# Side-chain replacements in a nanobody designed against the theta subunit of DNA polymerase III

Target, the theta subunit of DNA polymerase III: MGYNLAELPYEEMEKVNVDLAASGVAFRERYNMPVIPDEIEQQQPAHLRTYFRERVSYYREMSRQFSTLPYDPNSK

Starting nanobody (VHH): QVQLQESGGGLVQPGGSLRLSCAASGFGLIPMLMSWVRQAPGEGREWVSSIHIGLGLIYYDDSVKGRFTIARDNVKNTLYLLMDSLKSDDTAVYYCTTLYFNVNTGELETVWGQGTQVTVSS

Modelled complex:
Amino acid sequence: MGYNLAELPYEEMEKVNVDLAASGVAFRERYNMPVIPDEIEQQQPAHLRTYFRERVSYYREMSRQFSTLPYDPNSK
Amino acid sequence: QVQLQESGGGLVQPGGSLRLSCAASGFGLIPMLMSWVRQAPGEGREWVSSIHIGLGLIYYDDSVKGRFTIARDNVKNTLYLLMDSLKSDDTAVYYCTTLYFNVNTGELETVWGQGTQVTVSS
Repeated sequence: MGYNLAELPYEEMEKVNVDLAASGVAFRERYNMPVIPDEIEQQQPAHLRTYFRERVSYYREMSRQFSTLPYDPNSK
Repeated sequence: QVQLQESGGGLVQPGGSLRLSCAASGFGLIPMLMSWVRQAPGEGREWVSSIHIGLGLIYYDDSVKGRFTIARDNVKNTLYLLMDSLKSDDTAVYYCTTLYFNVNTGELETVWGQGTQVTVSS
């Protein structure tokens, strides 16, 4: 059984979920996987969409600096 | 594939201290949320502490606040749990578990370690 995000305080849970979604956008982009950021943004709570966009920008920058992670490229 | 291996458990007297380690090895997964979870004999699993990698935020269950410290060594890819002021109620198998982004599938994936026994003798 994995950890249960529902065990965190509700306010922190929302931010964690938004942050995970933002990282997913940036990492899918970094590894050339299909993603539509606007669609992911619309799935976020309205009051956290500006936060979501800020975190996407953060993860985009961070993902450019993940040069040491092993990756098995899947050419098309 | 990533594997997690815990170490540092053992037998300790009440009031004592232990440092647990969780070494990650493997490829293709980006850690997002790293956690310690424990299970006492005959009990369900109990969340202990987590560190959210992207936010750098640290969370503790109320039962361990002030006694346990979670830490991460980014260079060695190792998660720690520093346990002080141990009580008999802390006796359990301690598991490291991490939520990863899988760079091959684009999905989130949870990986568990094998566990390390902590026993606090009365």

The site was largely helical, with nonpolar target residues such as Val16, Leu20 and Phe27 lying among the charged Glu12, Asp19, Arg28 and Arg55. An N-terminal target loop added Tyr3, Leu5 and Leu8. All structures and binding effects described here were model predictions, and experiments might show something different.

Each candidate carried one binder replacement and was compared with the parent sequence, the best design up to that point. Residues are numbered sequentially along each chain, without an antibody numbering scheme.

## CDR1 and CDR3 along the central helix

Binder Met32, in CDR1, lay against target Leu20, Ser23, Phe27 and Tyr59. The replacement Met32 to Ile was disfavored by the calculation, and methionine was kept. The candidate could not be placed reliably on the target. A shorter, β-branched side chain may have been unable to follow the surface that flexible methionine covered.

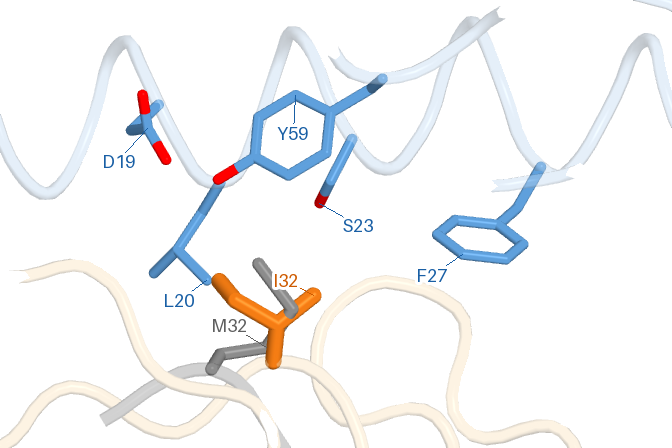
Binder Met32 to Ile, with the old side chain in gray, the new one in orange, and target Asp19, Leu20, Ser23, Phe27 and Tyr59 in blue. These views use one predicted model apiece and draw its polar contacts as dashes; the discussion ignores those that don't recur across predictions.

In CDR3, Gly106 to Met altered a binder residue whose backbone formed a hydrogen bond with target Arg28. The calculation disfavored this candidate, so the parent sequence stood. No dependable binding geometry emerged, but a side chain here could plausibly have crowded the target or distorted the backbone that met Arg28.

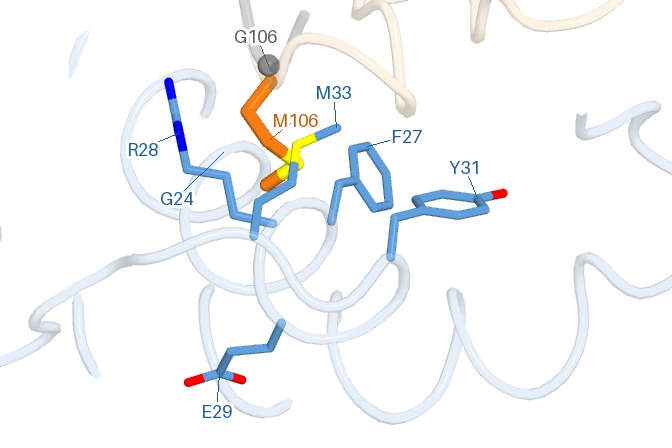
Binder Gly106 to Met, laid onto the pose of the parent sequence, near target Phe27, Arg28, Tyr31 and Met33.

Binder Leu108, also in CDR3, had no consistent contact with the target. Leu108 to His was favored, and this candidate became the parent sequence. The histidine rested against target Leu20 and formed a hydrogen bond with target Ser23. Its ring probably suited this spot by offering both a flat face for packing and a nitrogen for the neighboring hydroxyl.

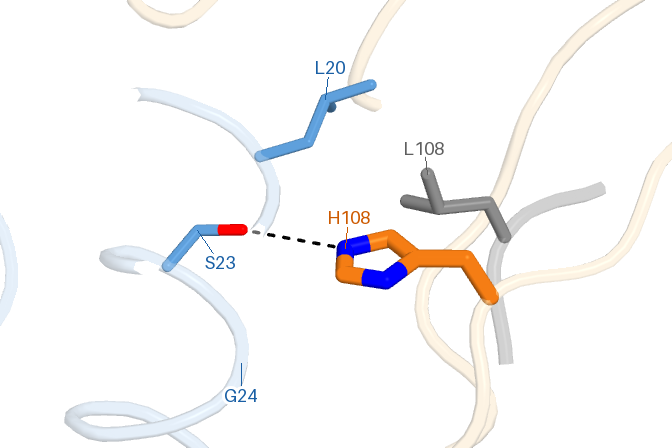
Binder Leu108 to His, with target Leu20, Ser23 and Gly24.

Leu33 to Arg changed a CDR1 residue that, in this parent sequence, only grazed target Tyr3. The calculation favored the replacement, which was carried forward with His108. Arginine made only glancing contact with target Tyr3 and Val16, too little to explain the gain. Elsewhere, binder Asp61 was no longer close to target Glu7, and binder Val103 lost contact with target Tyr71. Reduced repulsion between the two acidic residues may have contributed.

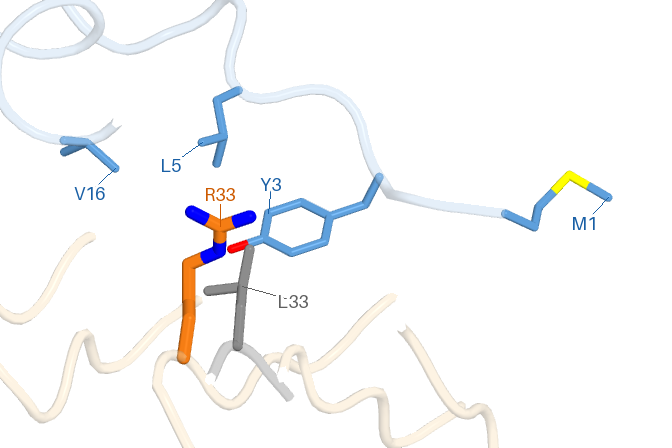
Binder Leu33 to Arg, with target Met1, Tyr3, Leu5 and Val16.

## CDR2 beside target Arg55

The backbone of binder Gly54 formed a hydrogen bond with target Arg55. Gly54 to Met was neither favored nor disfavored, and it was not adopted. Methionine reached target Tyr59 and Met62, but the backbone bond disappeared, as did a hydrogen bond between binder Tyr59 and target Glu12. The added packing may have roughly offset these losses.

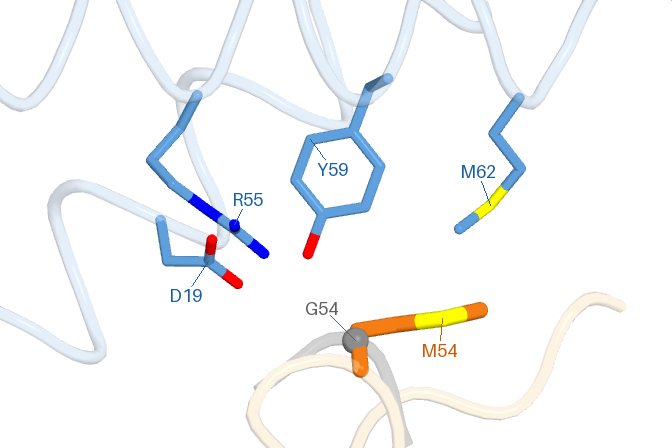
Binder Gly54 to Met, with target Asp19, Arg55, Tyr59 and Met62.

Gly54 to Thr placed a small polar side chain at the same binder position facing target Arg55. This candidate came out about level with the parent sequence, and glycine stayed. In a shifted pose, threonine kept the backbone bond, packed against target Tyr59 and Met62, and hydrogen-bonded to that tyrosine. Binder Tyr59 also gained packing against target Glu12. The contacts did not explain why these additions brought no benefit.

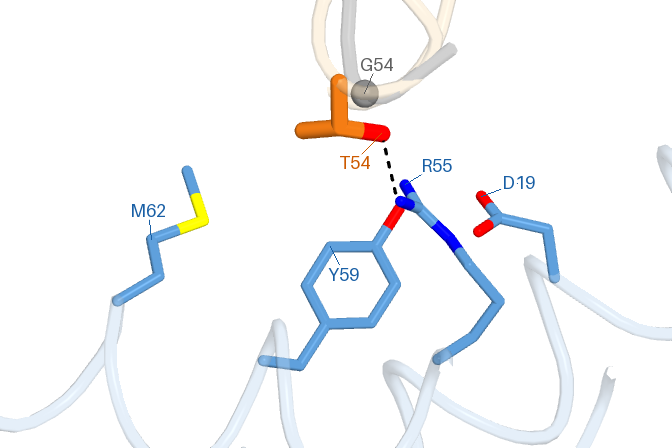
Binder Gly54 to Thr, with target Asp19, Arg55, Tyr59 and Met62.

## The middle of CDR3

Binder Phe101 covered target Gly24, Phe27 and Arg28. Phe101 to Pro was strongly disfavored by the calculation and was dropped. The candidate had no reliably predicted position on the target. Glycine leaves a hollow on a helix surface that an aromatic ring can fill, and proline probably gave up that fit while also constraining the CDR3 backbone.

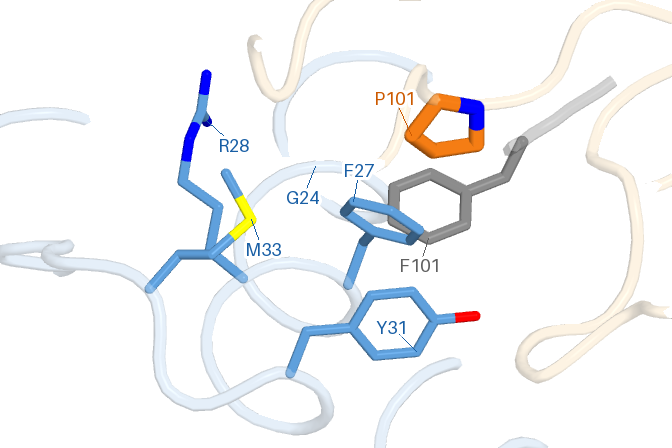
Binder Phe101 to Pro, with target Gly24, Phe27, Arg28 and Tyr31.

Nearby, Asn104 to Arg replaced a binder residue that just brushed target Met33. The calculation showed no clear preference, leaving the parent sequence in place. Arginine touched target Met33 just as lightly, suggesting a largely exposed position. Farther away, binder Arg33 and Trp47 gained contacts with target Leu5 and Asn4, respectively, while binder Asp61 again approached the like charge of target Glu7.

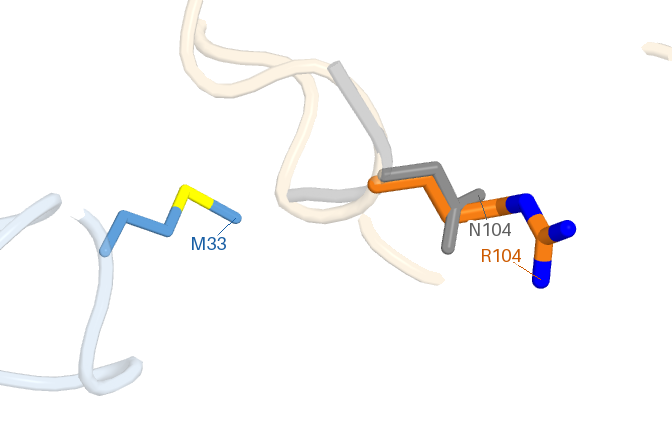
Binder Asn104 to Arg, with target Met33.

## CDR1 and CDR2 from the N-terminal loop to the central helix

Binder Ser35, at the end of CDR1, made no stable contact with the target. The calculation strongly disfavored Ser35 to Phe, and serine was retained. The new ring barely reached target Leu8, and the binder shifted. Binder Leu55 lost its packing against target Val16, while binder Tyr59 lost both its contact with target Leu8 and its hydrogen bond to target Glu12. The added bulk likely displaced these CDR2 residues from their partners.

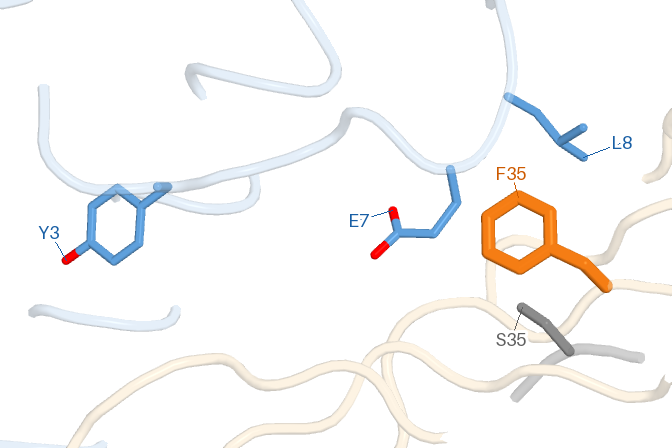
Binder Ser35 to Phe, with target Tyr3, Glu7 and Leu8.

In CDR2, binder Leu55 sat against target Val16 and Asp19. Leu55 to Asn was disfavored and was not carried forward. Asparagine made only marginal contact with target Asp19, Tyr51 and Arg55. Although close to leucine in size, its polar amide was probably a poor substitute for a nonpolar surface beside the valine.

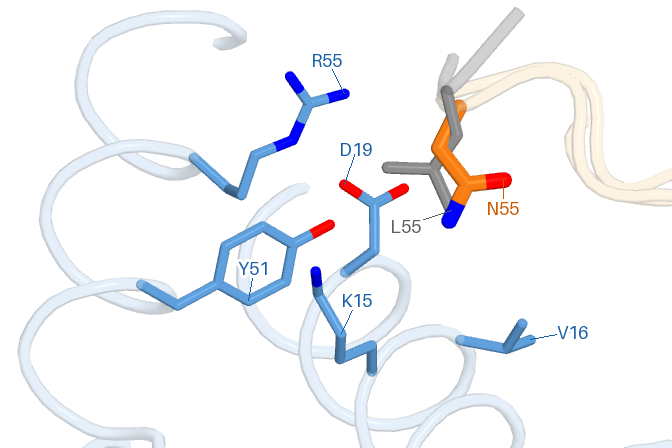
Binder Leu55 to Asn, with target Val16, Asp19, Tyr51 and Arg55.

Leu55 to Lys put a positive charge where the binder had met target Val16 and Asp19. The calculation disfavored it, so leucine remained. Lysine packed against target Asp19 and hydrogen-bonded to target Tyr51, and binder Tyr59 gained packing against target Glu12, but no salt bridge to the aspartate appeared. Both replacements of Leu55 gave up target Val16, suggesting that this nonpolar contact mattered more than the polar partners nearby.

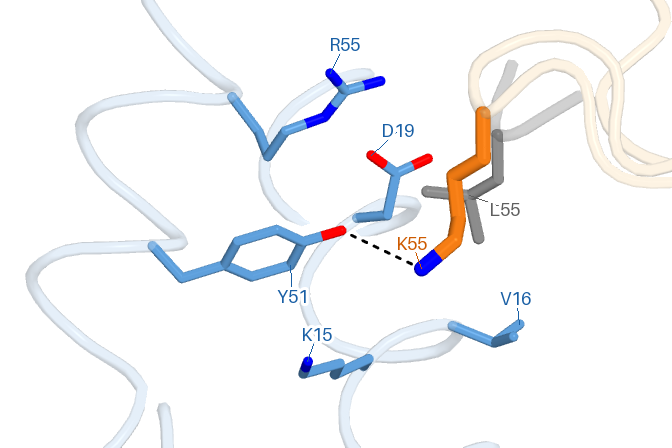
Binder Leu55 to Lys, with target Lys15, Val16, Asp19 and Tyr51.

Met32 to Phe introduced a ring at the CDR1 position that spanned target Leu20, Ser23, Phe27 and Tyr59. This candidate was disfavored and set aside. Phenylalanine contacted target Asp19, Leu20 and Ser23 but neither aromatic residue, although binder His108 gained packing against target Ser23. Together with the isoleucine result, this suggested that the position depended on methionine's flexible, unbranched shape as well as its hydrophobicity.

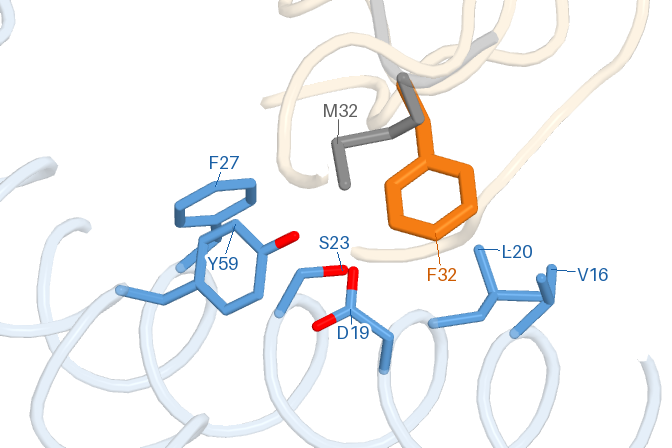
Binder Met32 to Phe, with target Asp19, Leu20, Ser23, Phe27 and Tyr59.

Binder His52, in CDR2, packed against target Val16 in the parent sequence. His52 to Tyr was favored by the calculation and joined Arg33 and His108 in a new parent sequence. Tyrosine kept the valine contact and extended to target Leu8. Binder Phe27 also gained packing against target Pro70, as did binder Tyr59 against target Glu12. The larger ring probably helped by bridging nonpolar residues of the target's loop and helix.

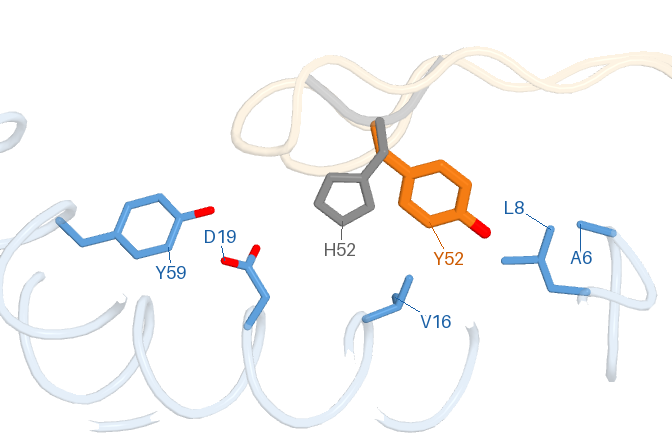
Binder His52 to Tyr, with target Ala6, Leu8, Val16 and Asp19.

Met34 to Glu placed a charge at a CDR1 position with no persistent target contact. The result was essentially unchanged, and methionine was kept. Glutamate likewise stayed clear of the target, which may explain the indifference, although the contact between binder Phe27 and target Pro70 was lost. This position usually points into a nanobody's core, so a charge could carry a separate cost in folding.

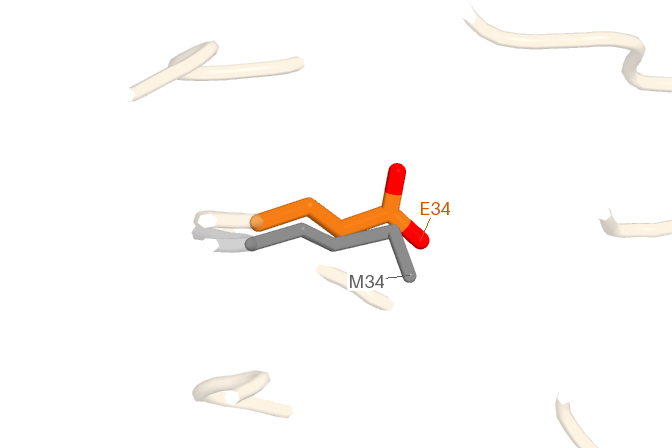
Binder Met34 to Glu, with no target residue close enough to be drawn.

Binder Arg33 by now rested against target Leu5, and Arg33 to Leu restored the starting residue. The calculation strongly disfavored this candidate, so arginine stayed. Leucine only skimmed target Val16, the pose moved, and binder Phe27 parted from target Pro70. In agreement with the earlier comparison of these residues, arginine's length or charge appeared to help seat the binder.

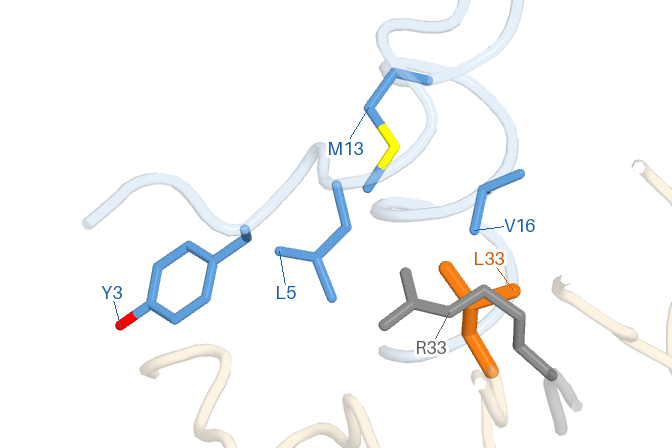
Binder Arg33 to Leu, with target Tyr3, Leu5, Met13 and Val16.

Arg33 to Tyr exchanged the same binder residue, the partner of target Leu5, for an aromatic one. It was disfavored, and the parent sequence was unchanged. Tyrosine packed against target Tyr3 instead. A large side chain was evidently insufficient, but because leucine and tyrosine both differ from arginine in shape and charge, the two properties could not be separated.

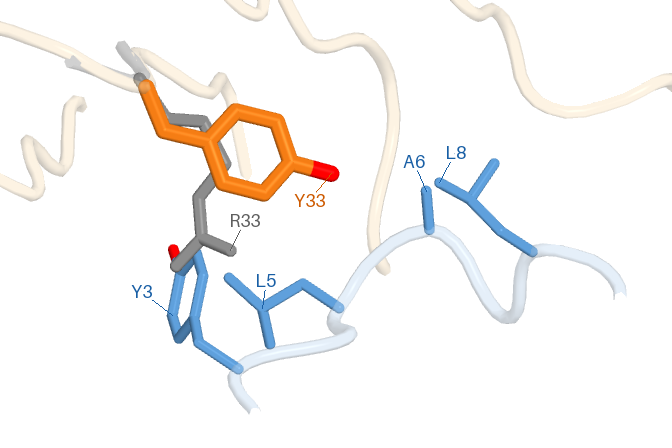
Binder Arg33 to Tyr, with target Tyr3, Leu5, Ala6 and Leu8.

## CDR3 beside target Leu20 and Arg28

Near the start of CDR3, binder Leu99 contacted target Leu20. Leu99 to Ile was disfavored by the calculation and was not retained. Isoleucine lay against target Tyr3 in place of Leu20. The two side chains are isomers, so moving the branch toward the backbone probably spoiled the fit against the helix.

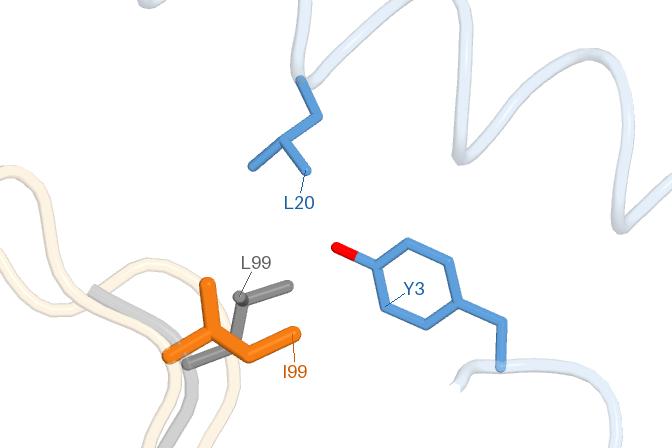
Binder Leu99 to Ile, with target Tyr3 and Leu20.

Binder Glu107 formed a salt bridge with target Arg28. Glu107 to Asn was neither favored nor disfavored, and glutamate remained. Asparagine formed a hydrogen bond with the same arginine. A neutral polar partner seemed to serve about as well, perhaps because water weakens the advantage of a surface salt bridge.

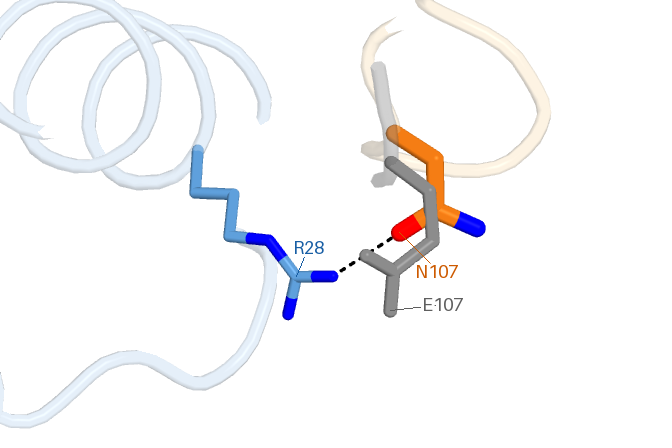
Binder Glu107 to Asn, with target Arg28.

## The resulting interface

The best design combined Leu33 to Arg, His52 to Tyr and Leu108 to His. It was strongly favored over the starting nanobody, and its interface was predicted with confidence.

Final nanobody: QVQLQESGGGLVQPGGSLRLSCAASGFGLIPMRMSWVRQAPGEGREWVSSIYIGLGLIYYDDSVKGRFTIARDNVKNTLYLLMDSLKSDDTAVYYCTTLYFNVNTGEHETVWGQGTQVTVSS

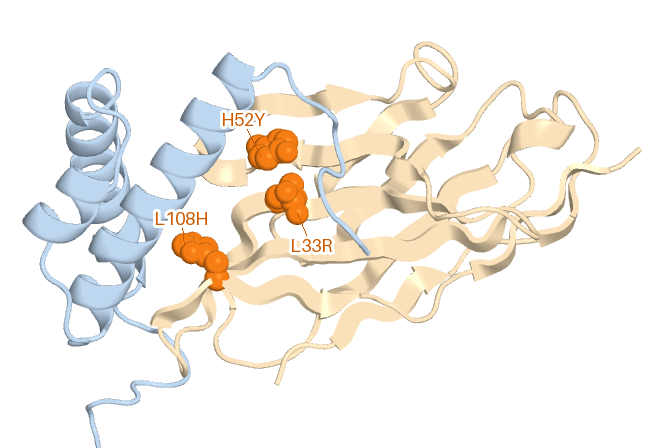
The whole final complex, with the target in pale blue, the binder in pale orange, and side chains that differ from the start as orange spheres.

Along the target helix from Val16 to Arg28, the predictions favored closely fitted nonpolar side chains on the binder: a flexible methionine at 32, leucines at 55 and 99, and an aromatic ring at 101. Histidine at binder position 108 complemented these by packing against target Leu20 and hydrogen-bonding to target Ser23. Toward the target's N-terminal loop, the preferred binder residues were tyrosine at 52 and arginine at 33, although the basis for the latter remained uncertain. Binder Phe27, Ile30, Trp47, Tyr59 and Val103 also lined the modelled interface but were not varied.

The predictions favored keeping binder Ser35 and Gly106 small, and avoiding proline at 101, polar or charged residues at 55, and the differently shaped nonpolar residues tried at 32 and 99. Binder positions 34, 54, 104 and 107 accepted the replacements tried without a clear gain. Overall, predicted binding appeared to depend more on preserving the fit to target Val16, Leu20 and Phe27 than on adding contacts around them.